Single and combined edits to a minibinder against a Sycon ciliatum protein

The target was thialysine N-epsilon-acetyltransferase-like isoform X1 from Sycon ciliatum, possibly represented here by one domain.

Target sequence: MSVKDLKETMAEPVRLREATAEDMPAVSGLLKAFLPFVEEPGLHEMVTTEDLIRDGFGDRRYFTILLLELVKDGEAALAIGYTMYFYKYSYGGRSLYMEAIFVLPEHHRKGYGKVIMRHLAKLALENHCRSLTWQGVLDRPSANFYRSLGAKDRSDVSDFQLDVEGMMGLIEGAT

Starting design, a 77-residue minibinder: SRRARRRVRRILRRYRYGIAFRLEQAGGNRALARRAMRSMLDYLKEEYPDLTPEEIRLLADVLDSVTDAEAFEEALR

Co-folded model of the target and the binder:
Amino acid sequence: MSVKDLKETMAEPVRLREATAEDMPAVSGLLKAFLPFVEEPGLHEMVTTEDLIRDGFGDRRYFTILLLELVKDGEAALAIGYTMYFYKYSYGGRSLYMEAIFVLPEHHRKGYGKVIMRHLAKLALENHCRSLTWQGVLDRPSANFYRSLGAKDRSDVSDFQLDVEGMMGLIEGAT
Amino acid sequence: SRRARRRVRRILRRYRYGIAFRLEQAGGNRALARRAMRSMLDYLKEEYPDLTPEEIRLLADVLDSVTDAEAFEEALR
Repeated sequence: MSVKDLKETMAEPVRLREATAEDMPAVSGLLKAFLPFVEEPGLHEMVTTEDLIRDGFGDRRYFTILLLELVKDGEAALAIGYTMYFYKYSYGGRSLYMEAIFVLPEHHRKGYGKVIMRHLAKLALENHCRSLTWQGVLDRPSANFYRSLGAKDRSDVSDFQLDVEGMMGLIEGAT
Repeated sequence: SRRARRRVRRILRRYRYGIAFRLEQAGGNRALARRAMRSMLDYLKEEYPDLTPEEIRLLADVLDSVTDAEAFEEALR
């Protein structure tokens, strides 16, 4: 057993727990805590706690959040990060899409990113997904982490977007 | 110094939501809040290796004095 393996197994015990509607205020706080690390901070309106409850726990589920929690005997679990995911479908079939991964910065470099990615990979396979996919910025340190897991950047395609105003304009301009 | 206080306020404002989250999660538990703020201070010292002793003291004064998000927002003003 290598020193590196011992170091990872000696990190404080963590778990991933599926968030409930009652967790959405805390999730909203974690999303805001993430803002300093987002390349486009404040780009658009942040989702509210009400939005998260409606869209995560209403008639249709648009996302799932897993909370990364520190677990210590005799103490309440402490949320230190999260991941957000949903399933998507394409010519290759079902894939699990990771919209976000975040660990509070004081808990970095303890293997927790790998814990989250391993969990999502297991979940994807259990749900008959052909891939685990996400977007990343190729010239950032996180890309090196992803490559170390065996992930490969995909294609040269770009995402296009119409915002609400653009969609409304398209609809109105048809007349 | 005036310059040190300005830099410290800028850093605290950059992390204001993350600090508030940790304090809200503590839920009034003073020991948990102090532990979270100590961890935050340690992170900031690593993130900003050029912090002066005065700046570190000013950060510590704020972070050690707050036990809830409301107290933190008041101290940030």

All structures and outcomes below come from computation, and no affinity was measured.

Round 1 combined R14I, M40F and Y43V, and predicted affinity increased. On the binder's first helix, Arg14 had rested against target Pro36 and hydrogen-bonded to its backbone. Ile14 gave up that bond but kept the packing, which suits a nonpolar side chain beside a proline ring. On the second helix, Val43 lay against the target's Pro105 and Glu106, as Tyr43 had, while neither Met40 nor Phe40 made a steady contact. Elsewhere, binder Glu47 came to touch target Phe37, and binder Arg22 lost its contact with target Leu104. These shifts did not clearly explain the gain, and no single edit could be credited. All three were carried forward in what became the best design so far.

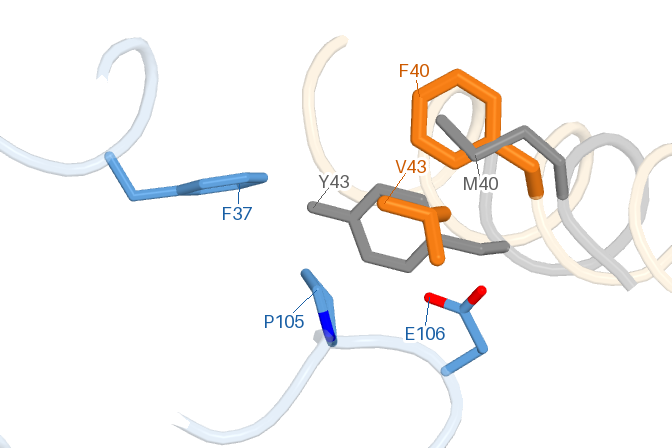
Y43V and M40F near Phe37, Pro105 and Glu106 of the target, with old side chains in gray, new ones in orange and target residues in blue. Here and below, any dashes link polar atoms that lie close in one sampled model; the text counts only contacts that most of the models share.

In round 2, I14Y and R22H together decreased predicted affinity sharply. Binder Ile14 had packed against target Pro36, and Arg22, two turns along the same helix, had formed a salt bridge with Glu106 in a target loop. The variant could not be placed on the target with confidence, so its new contacts were unknown. Histidine is shorter than arginine and mostly uncharged at neutral pH, making loss of the salt bridge a plausible cause, although the bulkier Tyr14 may also have contributed. Neither edit was kept.

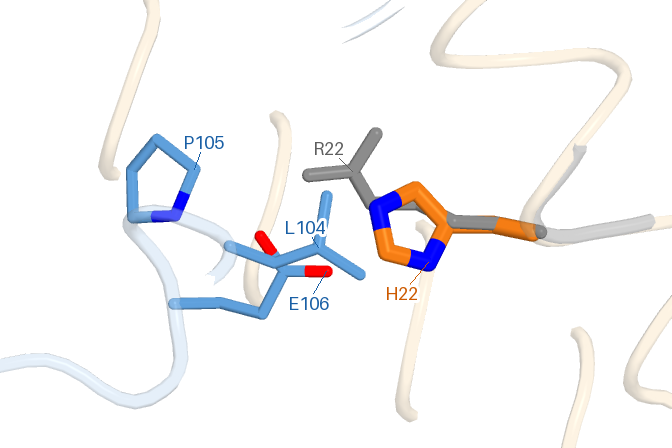
R22H, shown with target Leu104, Pro105 and Glu106.

Round 3 paired Q25I with E47Y. Predicted affinity decreased steeply, and no reliable binding arrangement emerged. In the best design so far, binder Gln25 on the first helix lay against the target strand at Leu78 and Ala79 and hydrogen-bonded to the Ala79 backbone. Isoleucine can pack but has no polar group to make such a bond. The other edit put a large ring where Glu47, on the second helix, had touched target Phe37. Either change could have been responsible, and both were discarded.

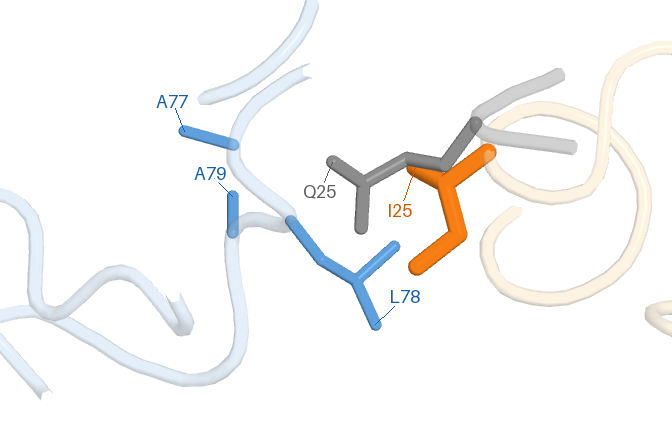
Q25I beside target Ala77, Leu78 and Ala79.

The edits in round 4 were I14L, R22M and E46K, which brought a large decrease in predicted affinity and were not retained. The model gave no dependable position for this binder. Leucine was a conservative replacement for Ile14 against target Pro36, but the other edits both altered charge pairs. Met22 kept a long, flexible side chain without the positive charge that had paired with target Glu106. Lys46, on the second helix, reversed the charge of a glutamate that had formed a salt bridge with target Arg109. This round could not separate their effects.

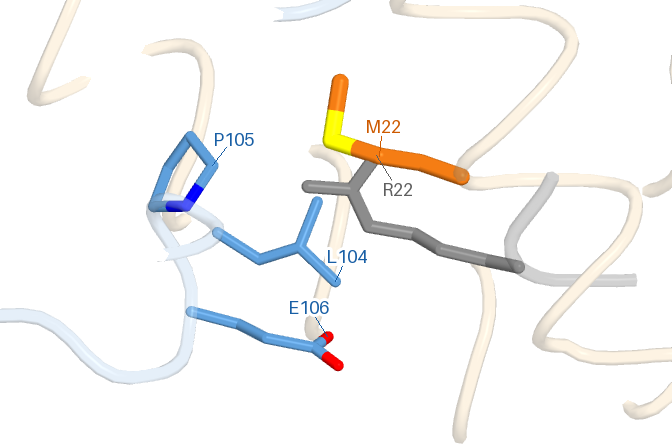
R22M and the target's Leu104, Pro105 and Glu106.

Round 5 tested R22N alone, and predicted affinity again decreased sharply. With this one edit, the complex could no longer be modelled confidently. Asparagine is polar, but it is neutral and much shorter than arginine, so it could not reproduce the salt bridge to target Glu106. The result suggested that binder position 22 needed reach, positive charge or both, and that removing its arginine might alone have accounted for rounds 2 and 4. Arg22 stayed.

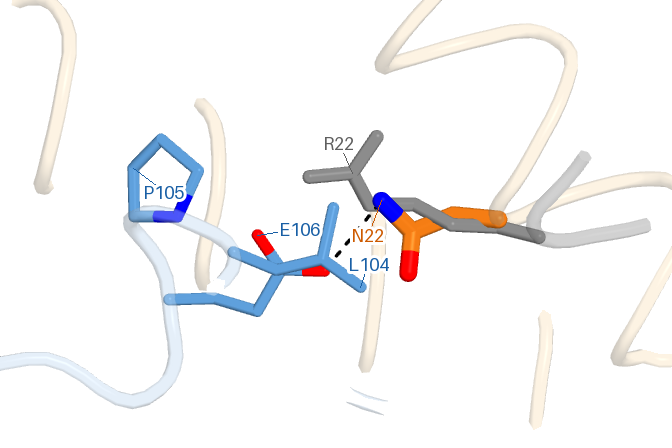
R22N next to Leu104, Pro105 and Glu106 of the target.

With Q25V and L32V in round 6, predicted affinity decreased. This variant still had a readable interface. Binder Val25 packed on target Leu78 but had neither the packing against Ala79 nor the backbone hydrogen bond that glutamine had supplied. Position 32, on the second helix, had no steady target contact before or after the edit, and binder Glu47 lost touch with target Phe37. The weaker hold on the strand was the likeliest explanation, though valine is also less favorable than leucine in a helix and the edits were not tested apart. Both were dropped.

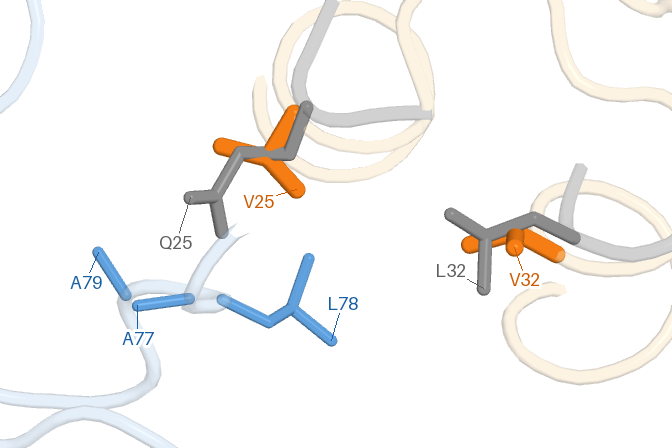
Q25V and L32V, with target Ala77, Leu78 and Ala79.

Round 7 introduced I14E and Q25N. The decrease in predicted affinity was large, and the binder's placement became uncertain. Glu14 put a negative charge where isoleucine had covered the nonpolar ring of target Pro36. Asn25 retained the amide of glutamine but was one methylene shorter, which may have left it unable to reach the backbone of target Ala79. With both edits present, neither explanation could be confirmed, and the best design so far remained that of round 1.

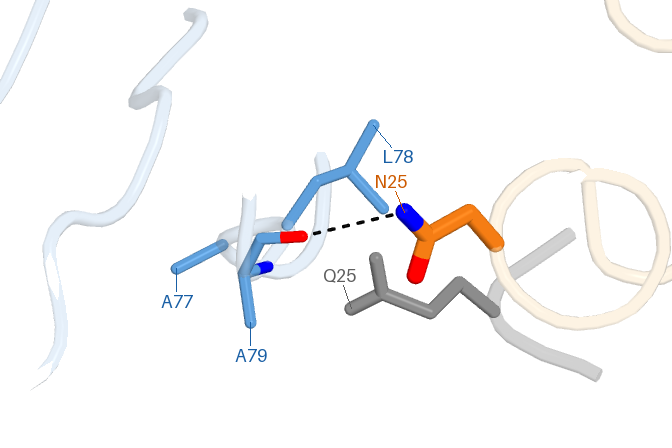
Q25N alongside target Ala77, Leu78 and Ala79.

E46K, made by itself in round 8, left predicted affinity about the same. Binder Glu46 had paired with target Arg109, whereas Lys46 made no steady contact. A close approach between like charges, binder Arg35 and target Lys72, also disappeared. The salt bridge therefore seemed dispensable, unless relief of that repulsion offset its loss. This also made E46K an unlikely main cause of the decrease in round 4. The edit was not adopted.

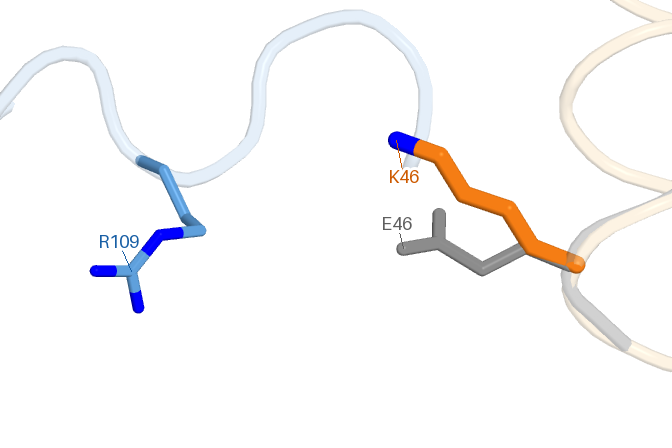
E46K and target Arg109.

Round 9 applied F21M and R22Q, and predicted affinity decreased greatly, with no trustworthy model of the complex. Binder Phe21, on the first helix, had lain against Ala26, Gly29 and Leu30 of a target helix. The small alanine and glycine leave room for a flat ring, a shape that flexible methionine might not match. Gln22, meanwhile, lacked the charge for a salt bridge with target Glu106. Because a neutral residue at position 22 had already been enough to cause such a decrease, little could be concluded about Met21. Both edits were set aside.

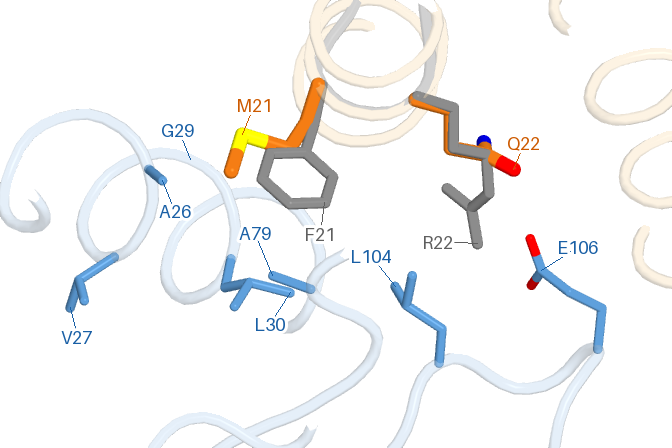
F21M and R22Q, with the variant laid onto the earlier design's pose, near target Ala26, Gly29, Leu30, Ala79, Leu104 and Glu106.

In round 10, the single edit V43W produced a large increase in predicted affinity. Binder Val43 had touched target Pro105 and Glu106. Trp43 kept those contacts and also reached Phe37, spanning from a target loop to a target helix, while binder Glu47 lost its own contact with Phe37. On the binder's first helix, Phe21 gained packing against target Ala79 and Leu104, and Arg22 regained its contact with Leu104. The broad indole ring probably filled space that valine had left open and helped seat the binder more closely. This variant became the best design so far.

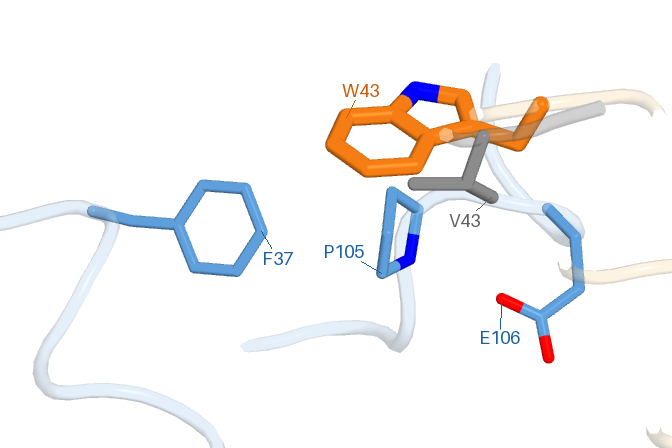
V43W among target Phe37, Pro105 and Glu106.

Round 11 made the edits Y15I, F21L and W43V. Predicted affinity decreased sharply, and the binder had no well-defined position on the target. Each edit removed an aromatic ring from the interface. Binder Tyr15, on the first helix, had packed against target Pro36 and Phe37; Phe21 had covered the patch formed by Ala26, Gly29, Leu30, Ala79 and Leu104; and Trp43 had linked Phe37 with the Pro105 loop. Returning to Val43 undid round 10, but valine had previously supported a well-defined complex, so Ile15, Leu21 or both probably added to the loss. None of the edits was kept.

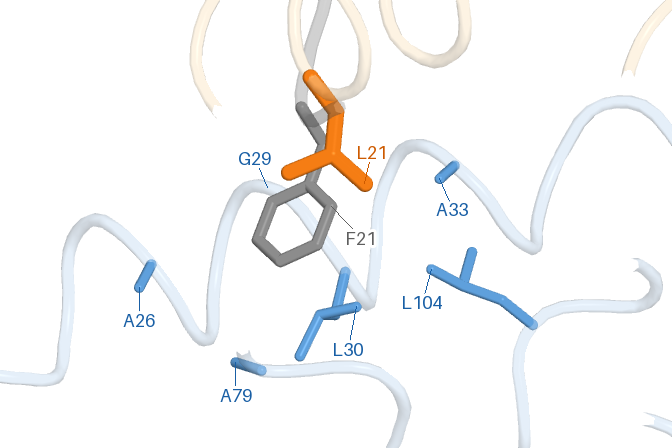
F21L facing target Ala26, Gly29, Leu30, Ala33, Ala79 and Leu104.

Round 12 tested Y15F, and predicted affinity was essentially unchanged. Binder Phe15 packed against target Pro36 and Phe37 just as tyrosine had. The hydroxyl group thus appeared to add little, and the ring, which suits both proline and aromatic partners, seemed to provide the contact. The best design so far retained Tyr15.

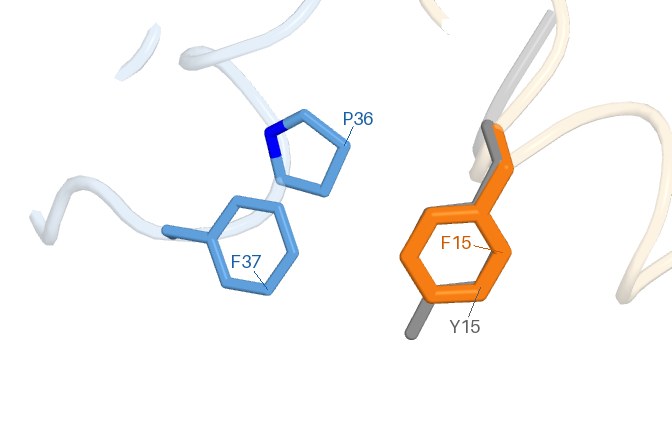
Y15F against target Pro36 and Phe37.

A large decrease in predicted affinity followed Y15I, F21W and E46A in round 13. The complex was too uncertain for new contacts to be assigned. Ile15 again removed the binder's ring from target Pro36 and Phe37, and Trp21 may have been too large for the site around target Gly29 and Leu30. Ala46 could not form the salt bridge with target Arg109, though round 8 had suggested that this mattered little. Positions 15 and 21 were the likelier causes but could not be distinguished, and the variant was discarded.

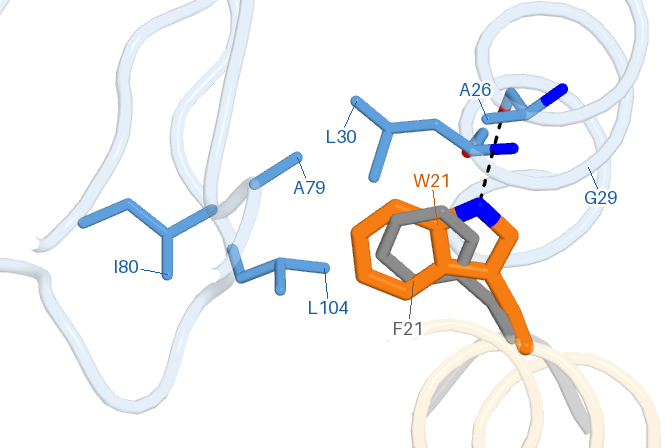
W21 from the edit F21W, with target Ala26, Gly29, Leu30, Ala79, Ile80 and Leu104.

Round 14 brought together I14V, Q25N and F40D, and predicted affinity decreased steeply. Once more, no binding arrangement could be assigned with confidence. Val14 offered less surface to target Pro36, and the shorter Asn25 may have missed the hydrogen bond to the target's Ala79 backbone. Binder Phe40 had only grazed target Glu106, but aspartate there would have put a negative charge near that acidic residue and could have repelled it. The contributions were not separable, and no edit was carried forward.

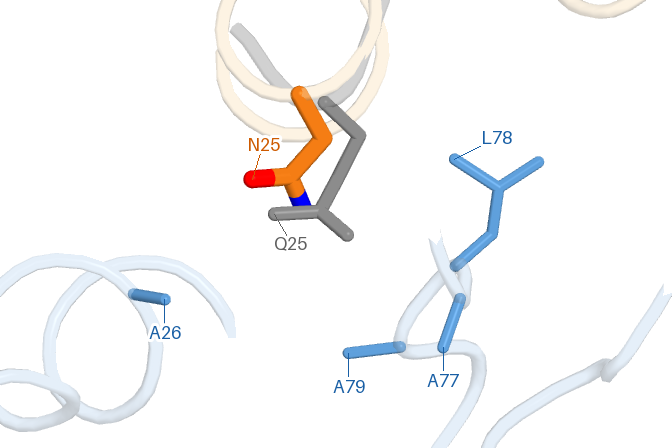
Q25N, with the variant laid onto the earlier design's pose, beside target Ala26, Ala77, Leu78 and Ala79.

In round 15, A36L and E73R increased predicted affinity. Binder Ala36, on the second helix, had only brushed target Glu106; Leu36 did the same and also lightly touched Leu78. Position 73, on the binder's fourth helix, made no steady target contact as either glutamate or arginine. A little extra nonpolar contact may have helped, but changes this marginal did not explain the gain or show which edit produced it. Both were kept in the new best design so far.

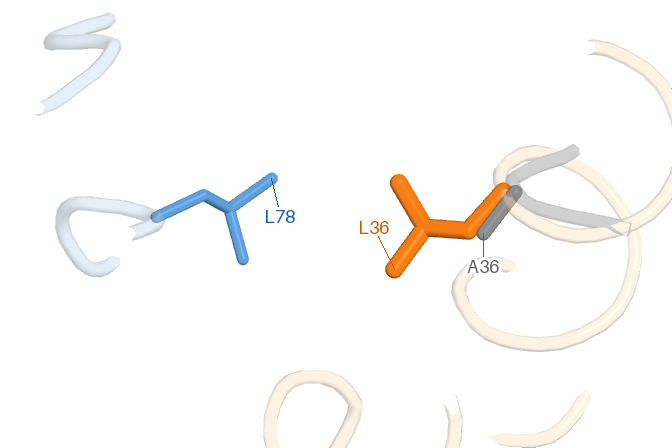
A36L near target Leu78.

Round 16 tested W43F, which decreased predicted affinity. Binder Phe43 still packed against target Phe37 and Pro105 but lost the contact with Glu106. An aromatic ring alone therefore seemed insufficient, and the larger tryptophan was apparently better able to cover both Phe37 and the loop. Trp43 was retained.

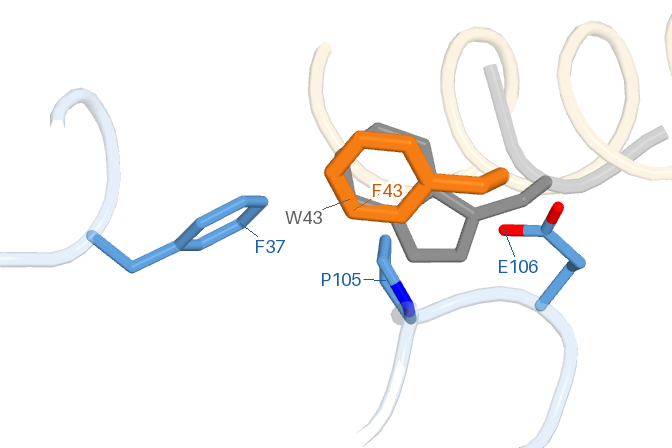
W43F with Phe37, Pro105 and Glu106 of the target.

The best design overall was that of round 15. It differed from the start by R14I, A36L, M40F, Y43W and E73R, and had a confidently modelled interface and a much higher predicted affinity.

Final sequence: SRRARRRVRRILRIYRYGIAFRLEQAGGNRALARRLMRSFLDWLKEEYPDLTPEEIRLLADVLDSVTDAEAFREALR

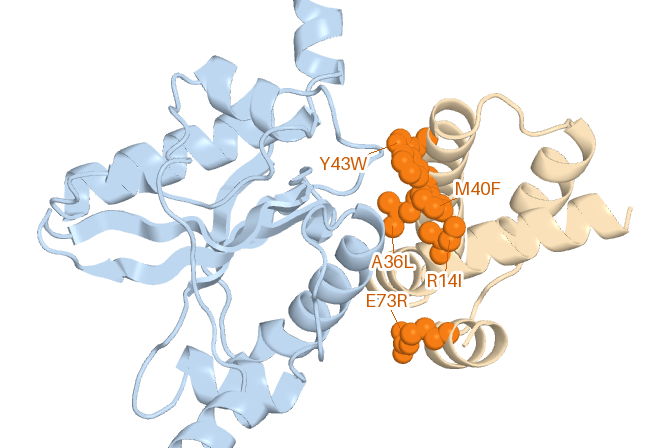
The whole final complex, with the target in pale blue, the binder in pale orange and side chains that differ from the start as orange spheres.

For this target, the predictions most clearly favored two binder residues, each supported by a single edit: Trp43, spanning target Phe37, Pro105 and Glu106, and Arg22, pairing with Glu106 while lying against Leu104. They also favored keeping Phe21 on the nonpolar patch around target Gly29 and Leu30, and Gln25, with an amide long enough to reach the Ala79 backbone, although these positions were changed only alongside others. Tyrosine and phenylalanine served equally at position 15 against target Pro36 and Phe37, and isoleucine at position 14 was accommodated beside Pro36. Binder Tyr17 against target Lys32, Leu32 against target Leu78, Ser39 against Glu106 and the salt bridge from Arg35 to target Glu75 completed the modelled interface, but their value was not tested individually. The charge pair at position 46 appeared optional. The predictions argued against neutral replacements for Arg22 and against exchanging Trp43 for valine or phenylalanine and, less firmly, against changing the size or shape of Phe21, shortening Gln25 or removing its amide, losing the ring at position 15, and placing acidic residues at positions 14 or 40.